# Fitting a minibinder to a Rap1a immunity protein domain

A site that mixes oily and charged side chains poses a chemical problem: a binder must cover the hydrophobic surface while leaving charged groups with either water or a suitable partner. The target here, a Rap1a immunity protein domain-containing protein from Betaproteobacteria, presented such a site to a three-helix minibinder of 75 residues.

Target sequence, possibly a single domain: MKLVNVIVCCFLLFPALSKAETDGNELLEMMQHPKGRDASQPFIDDVWLKWNNGLFCIPEENIQDTTFAAVLEYLETHPEVLFRPRRYVIVQALRAGFPCSKD

Starting binder: NNPPPITEEDFATYRRLDAAEEVLKEAKKKASPETRRIILEAISLIDKAYASIIKGNPERGRELIAELLRTAKRL

The two are predicted to dock like this:
Amino acid sequence: MKLVNVIVCCFLLFPALSKAETDGNELLEMMQHPKGRDASQPFIDDVWLKWNNGLFCIPEENIQDTTFAAVLEYLETHPEVLFRPRRYVIVQALRAGFPCSKD
Amino acid sequence: NNPPPITEEDFATYRRLDAAEEVLKEAKKKASPETRRIILEAISLIDKAYASIIKGNPERGRELIAELLRTAKRL
Repeated sequence: MKLVNVIVCCFLLFPALSKAETDGNELLEMMQHPKGRDASQPFIDDVWLKWNNGLFCIPEENIQDTTFAAVLEYLETHPEVLFRPRRYVIVQALRAGFPCSKD
Repeated sequence: NNPPPITEEDFATYRRLDAAEEVLKEAKKKASPETRRIILEAISLIDKAYASIIKGNPERGRELIAELLRTAKRL
């Protein structure tokens, strides 16, 4: 318990202590593999479950199919973001594909 | 209609929030019910700080990170 609060506070105060994260390059490579849908979809689901109707507005119909297609298209057309963290890239892809009416 | 640009400082913040959340998720696996509730509160603050910065409100993000630090101290 006490070590957890120290470790969390250290990461919040000292960004250089965090380990290398997977990025958009690894995600794109994963998505283009024949089984990439099953491998990548949990990461995509984690994002829209947290922020749908907040950061982006995705229709619920066939949401896993539509989010997969949107993220893949975004990564294939935006190589400039591929070195960024995986979660960030997914968020930006969904914001680009499914803007809310006021965004 | 593109989102506002994110600064390099914002990317450093995202890395810190991601790292902190990974530690919290690992700790949650073995947490008691009361500790688990505190961990979930901390994760919620991380998620809200993330969203605030992405929407172009880094000051709100910093406020949420300050509350996150207070919440983490309860662990």

All structures and binding effects described here were predicted by computer, not measured in a laboratory. Each trial made replacements in the best design so far, called the parent sequence, and was compared with it.

## Trial 1: P3E

With P3E, predicted binding improved. The binder's loop residue Pro3 had no steady target contact, whereas glutamate formed a salt bridge with target Arg95. Binder Asp18 also stopped packing against the like-charged target Glu21. Either change may have helped, and the replacement was carried forward.

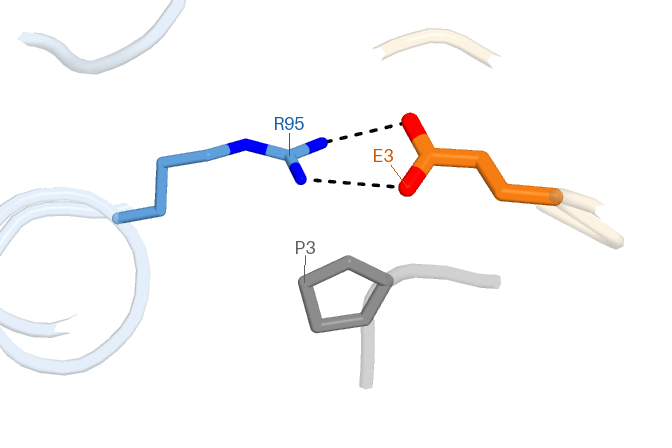
P3E near target Arg95, with the old binder laid onto the new pose, the old side chain gray, the new orange and the target blue. Only one of the repeated predictions is pictured each time, with dashes for its possible hydrogen bonds; a bond that most other predictions lack is treated as absent in the text.

## Trial 2: A20Q, K30R and L75A

For this binder, A20Q, K30R and L75A together hindered predicted binding. In helix 1, Ala20 had rested against target Leu12, while the longer glutamine met target Val8 and Phe11. Binder position 30 made no steady contact either way, and position 75 only grazed the target. A polar amide among oily residues may have been costly, but its effect was not isolated. All were discarded.

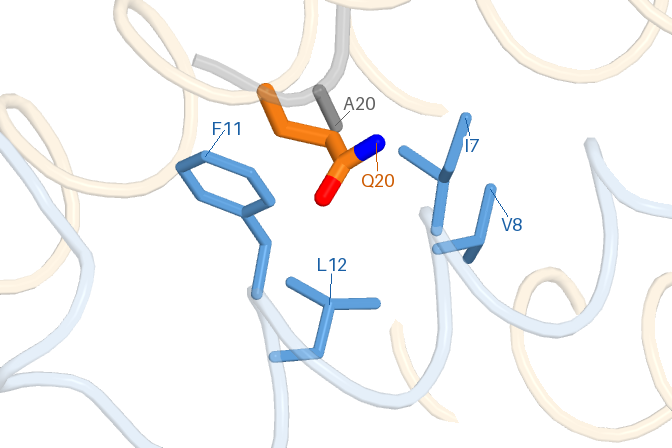
A20Q among target Ile7, Val8, Phe11 and Leu12.

## Trial 3: E3N, A12E and Y14L

The E3N, A12E and Y14L form was predicted to grip the target more tightly. Binder Asn3 gave up the salt bridge to target Arg95. In helix 1, Glu12 brushed target Ala16, and Leu14 packed against target Tyr88 as tyrosine had. Elsewhere, binder Arg16 gained a hydrogen bond to the target's Phe14 backbone, and binder Asp47 paired with target Arg87. This trial alone could not divide the credit, and all three replacements entered the parent sequence.

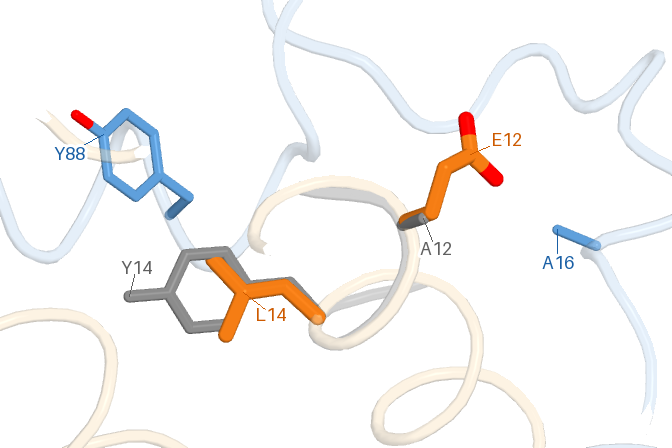
Y14L and A12E with target Tyr88 and Ala16.

## Trial 4: K55A

With K55A, modelled binding was essentially unaffected. Lys55 in binder helix 2 had lain against target Leu55, while alanine only skimmed that residue and target Arg95. The lysine's packing appeared dispensable, but the parent sequence stayed.

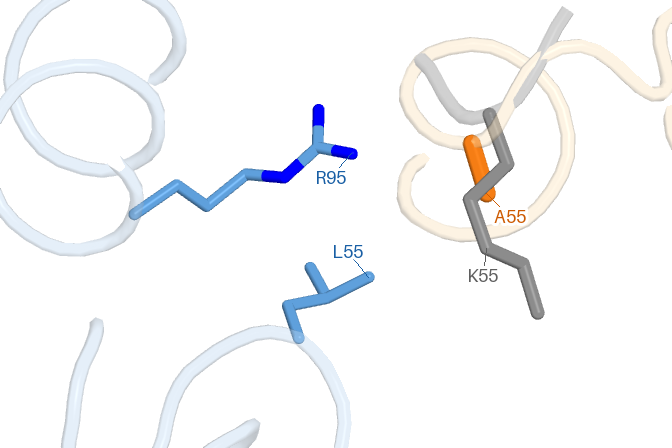
K55A beside target Leu55 and Arg95.

## Trial 5: I43E

For this binder, I43E was about neutral in the predictions. Ile43 in helix 2 had scarcely reached target Lys50, and glutamate made no steady contact. An opposite charge nearby was not enough to produce a salt bridge, and the replacement was dropped.

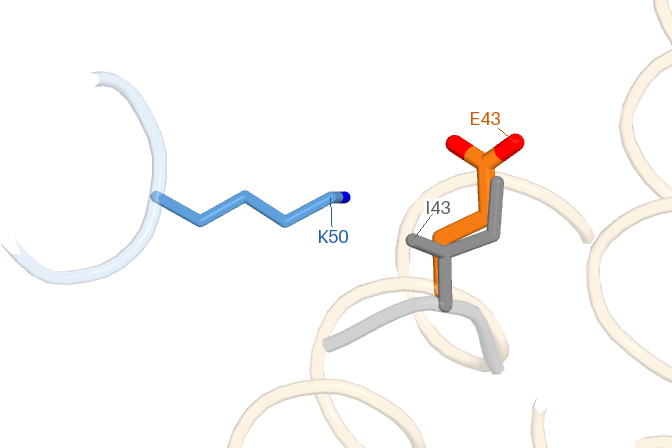
I43E near target Lys50.

## Trial 6: R16I

The R16I form was expected to grip about as tightly as the parent sequence. Arg16 in helix 1 had packed against target Phe11, Leu12 and Phe14. Isoleucine lost the hydrogen bond to the Phe14 backbone but covered target Phe11, Leu12 and Pro15, so hydrophobic packing may have sufficed. Arginine was retained.

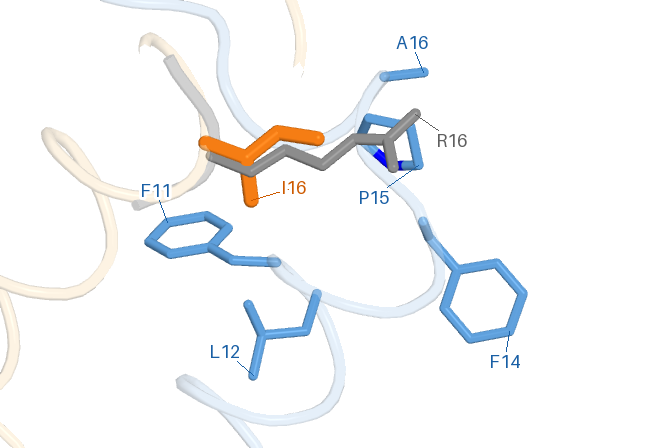
R16I with target Phe11, Leu12, Phe14 and Pro15.

## Trial 7: F11G

On the matter of F11G, computed binding hardly moved. The binder's Phe11, in helix 1, had leaned on target Arg84 and Tyr88. Glycine lost that packing, and binder Glu8 lost its salt bridge to target Arg84. New contacts, including binder Ile54 against target Leu55, may have compensated. Glycine was not kept.

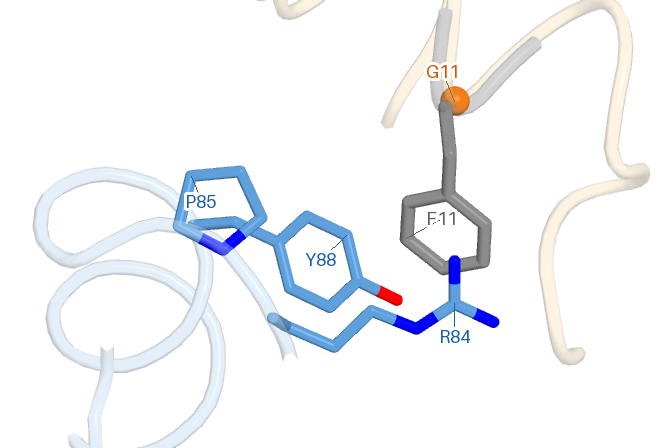
F11G beside target Arg84, Pro85 and Tyr88.

## Trial 8: Y50W

For this binder, Y50W made little predicted difference. Tyr50 in helix 2 had packed against target Trp51 and Arg87 and hydrogen-bonded to the target's Tyr88 backbone. The larger tryptophan traded that bond for added packing against target Tyr88 and Val91, while binder Ile6 and Leu14 lost their hold on Tyr88. The changes perhaps cancelled, and tyrosine stayed.

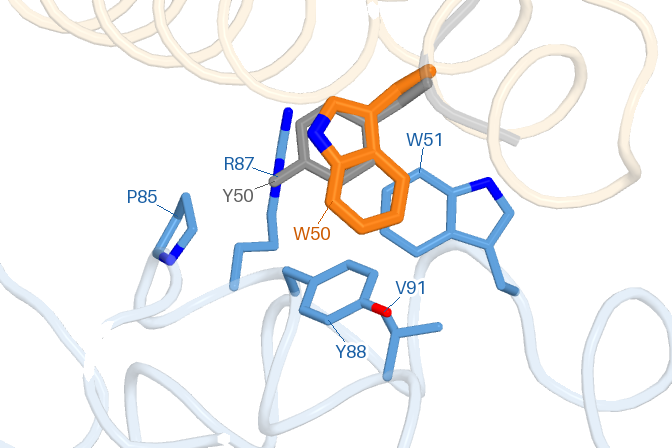
Y50W among target Trp51, Arg87, Tyr88 and Val91.

## Trial 9: L14A, L17A and L69S

The L14A, L17A and L69S form was predicted to grip far less tightly. In helix 1, Ala14 no longer reached target Tyr88, and Ala17 lost a glancing contact with target Leu12. In helix 3, Leu69 had covered target Cys9, Leu12 and Leu13, but serine only grazed Leu12. Removing these leucines together probably cost hydrophobic burial, and possibly support for the binder's fold. The set was rejected.

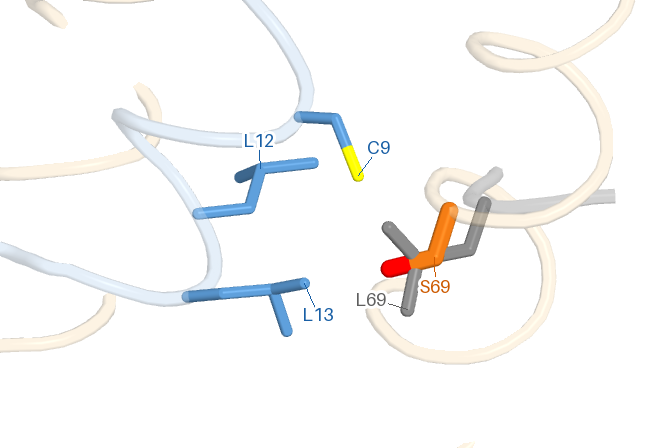
L69S opposite target Cys9, Leu12 and Leu13.

## Trial 10: K25R

With K25R, predicted binding stayed about level. Arginine at this helix 1 position preserved lysine's salt bridge to target Asp46, but lay near the positive target Lys50 as well as Arg87. Such mixed surroundings seemed to offer a larger cation no advantage, and lysine remained.

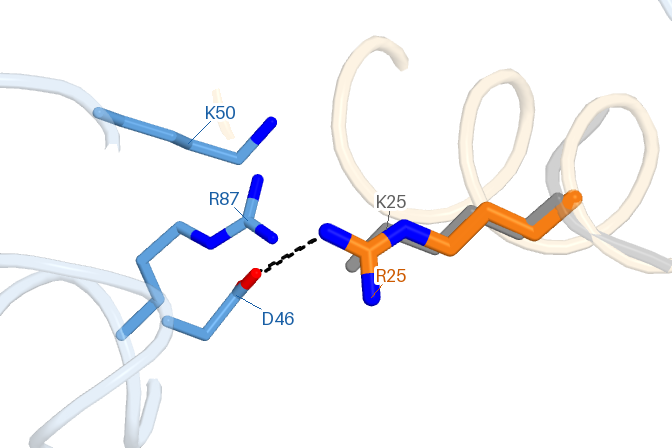
K25R near target Asp46, Lys50 and Arg87.

## Trial 11: D47E

For this binder, D47E was computed to be roughly binding-neutral. Both acids, in helix 2, packed against target Lys50 and Trp51 and paired with the lysine's charge. Glutamate exchanged the salt bridge to target Arg87 for a backbone hydrogen bond to target Trp51. Either length appeared acceptable, and aspartate was retained.

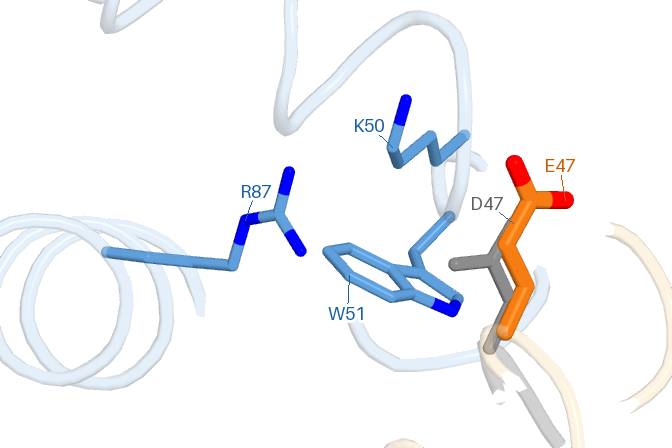
D47E with target Lys50, Trp51 and Arg87.

## Trial 12: L14Y

The L14Y form gripped far less tightly in the predictions. This reversal isolated one replacement from trial 3 and supported leucine's importance in the parent sequence, which was kept. Both side chains packed against target Tyr88, so the bulkier tyrosine may have fitted less comfortably. Binder Arg16 lost its hydrogen bond and binder Asp47 its bridge to target Arg87, but neutral variants had lost these too. The contacts did not explain so large a drop.

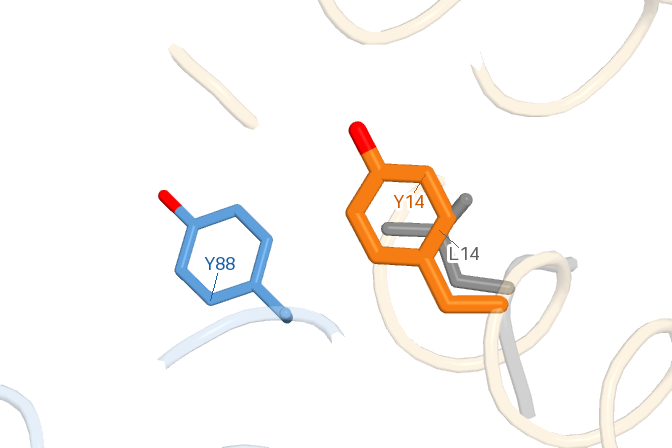
L14Y against target Tyr88.

## Trial 13: A27L

On the matter of A27L, modelled binding was little changed. Ala27 in helix 1 had sat against target Val4, while leucine, despite its size, found no steady contact. Binder Val23 also lost touch with target Ile7. This edge of the interface seemed tolerant, and leucine was not adopted.

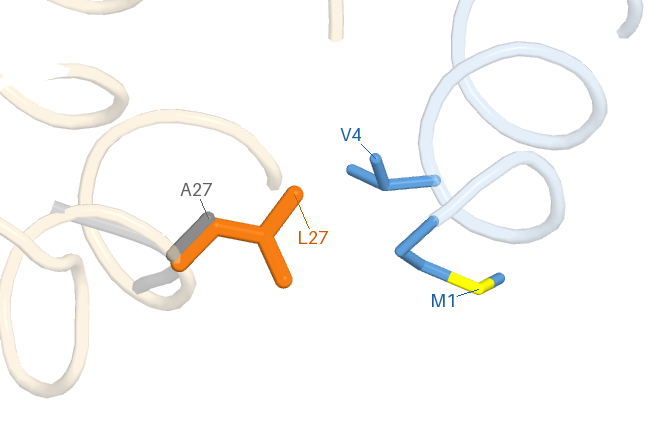
A27L near target Met1 and Val4.

## Trial 14: V23S

For this binder, V23S neither clearly helped nor hindered predicted binding. Val23 in helix 1 had contacted target Ile7, Val8 and Phe11, and the small, polar serine kept only Phe11. New packing of binder Ala20 against target Phe11 and binder Leu24 against target Val4 may have offset the loss. Valine stayed.

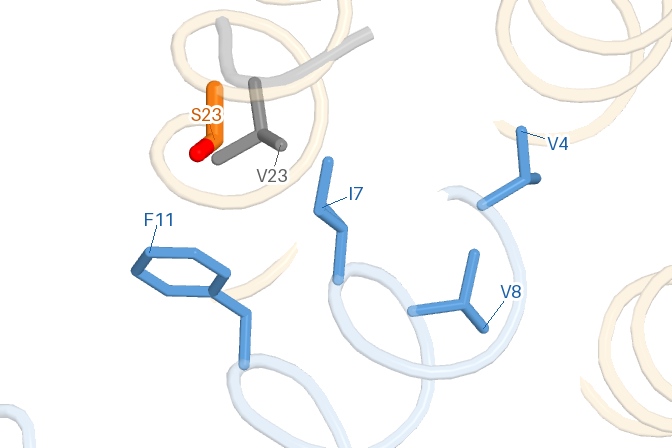
V23S among target Val4, Ile7, Val8 and Phe11.

## Trial 15: L17V

The L17V form was predicted to hold the target about as tightly as before. Leucine and valine alike only brushed target Leu12 from helix 1, so shortening the side chain probably sacrificed little buried surface. The parent sequence was unchanged.

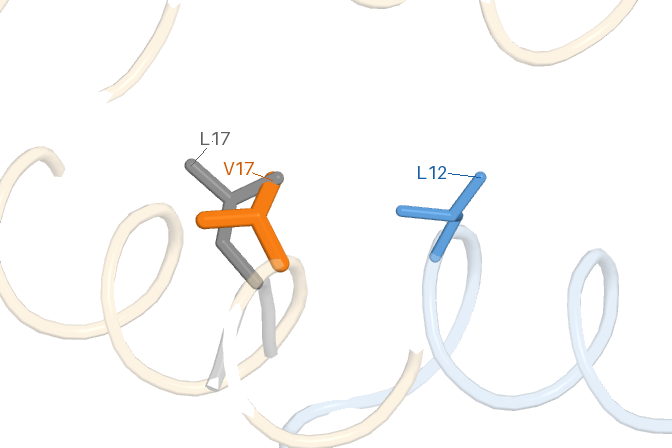
L17V beside target Leu12.

## Trial 16: A72L

With A72L, computed binding was much the same. Ala72 in helix 3 had lightly touched target Asn5, Val8 and Cys9. Leucine settled against Val8, but binder Leu69 lost target Cys9 and Leu13. Packing seemed merely to have shifted, and the replacement was set aside.

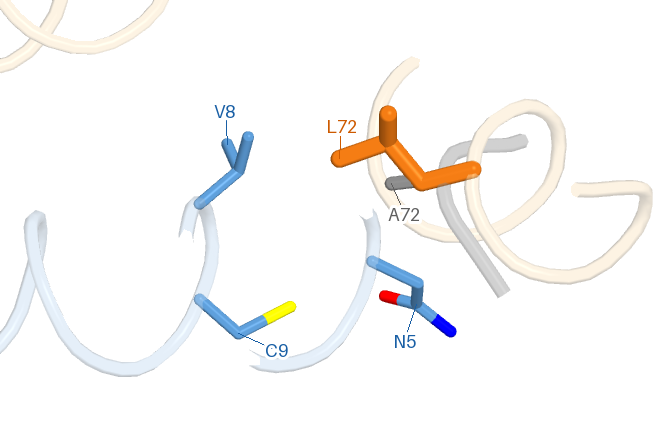
A72L with target Asn5, Val8 and Cys9.

## Trial 17: E8G, L69D and A72E

For this binder, E8G, L69D and A72E together were predicted to be about neutral. Gly8 in helix 1 lost the salt bridge to target Arg84. Neither new acid in helix 3 made steady contact, ending position 69's packing against target Cys9, Leu12 and Leu13. This tolerance suggested that losing binder Leu69 was not the sole cause of the drop in trial 9. None was carried forward.

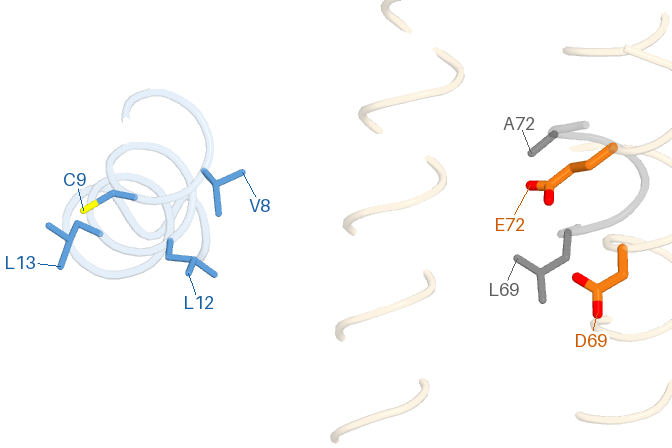
L69D and A72E opposite target Val8, Cys9, Leu12 and Leu13.

## Trial 18: F11H

The F11H form was predicted to grip more tightly, and it became the parent sequence. Histidine in helix 1 packed against target Arg84 and Tyr88, as phenylalanine had. A smaller, more polar ring may have suited these charged and hydroxyl-bearing neighbors. Binder Ile54 gained contact with target Leu55 while binder Lys25 and Asp47 lost salt bridges, but the neutral F11G had done likewise, so the contacts left the gain unexplained.

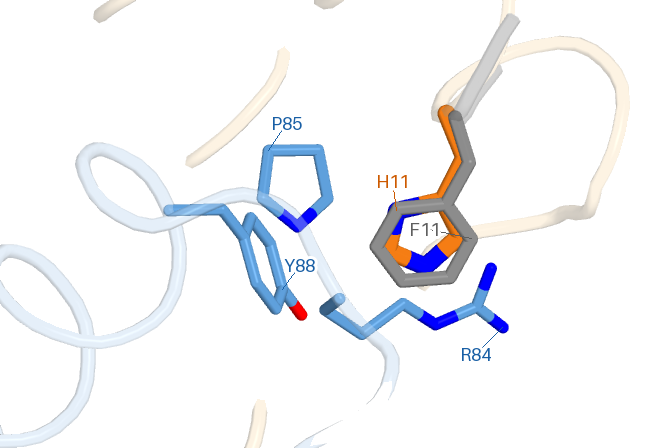
F11H beside target Arg84, Pro85 and Tyr88.

## What this target wants from a binder

The best design carried P3N, F11H, A12E and Y14L relative to the start. Its predicted binding was far better, and its interface was modelled with confidence.

Final binder: NNNPPITEEDHETLRRLDAAEEVLKEAKKKASPETRRIILEAISLIDKAYASIIKGNPERGRELIAELLRTAKRL

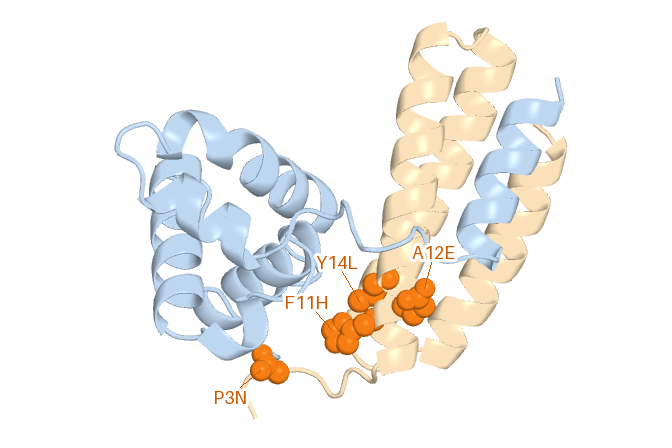
The final complex, with the target pale blue, the binder pale orange and the side chains that differ from the start as orange spheres.

The predictions were most selective near target Tyr88 and Arg84. They favored leucine strongly over tyrosine at binder position 14, and histidine over phenylalanine or glycine at position 11. Binder Asn3 and Glu12 arrived with Leu14 and could not be credited separately.

In the favored design, the binder's acids Asp18, Glu21 and Asp47 met the positive patch of target Lys50 and Arg87. Binder Tyr50 laid an aromatic ring against target Trp51, and binder Ile54 covered target Leu55, Tyr88, Val91 and Arg95. Binder Arg16, Ala19, Ala20, Val23, Leu24, Leu68 and Leu69 lined the target's oily N-terminal helix, where several replacements were tolerated.

Extra bulk at binder positions 27, 50 and 72 brought no predicted gain. The predictions argued against tyrosine at position 14, against stripping the leucines at 14, 17 and 69 together, and against the combination of A20Q, K30R and L75A.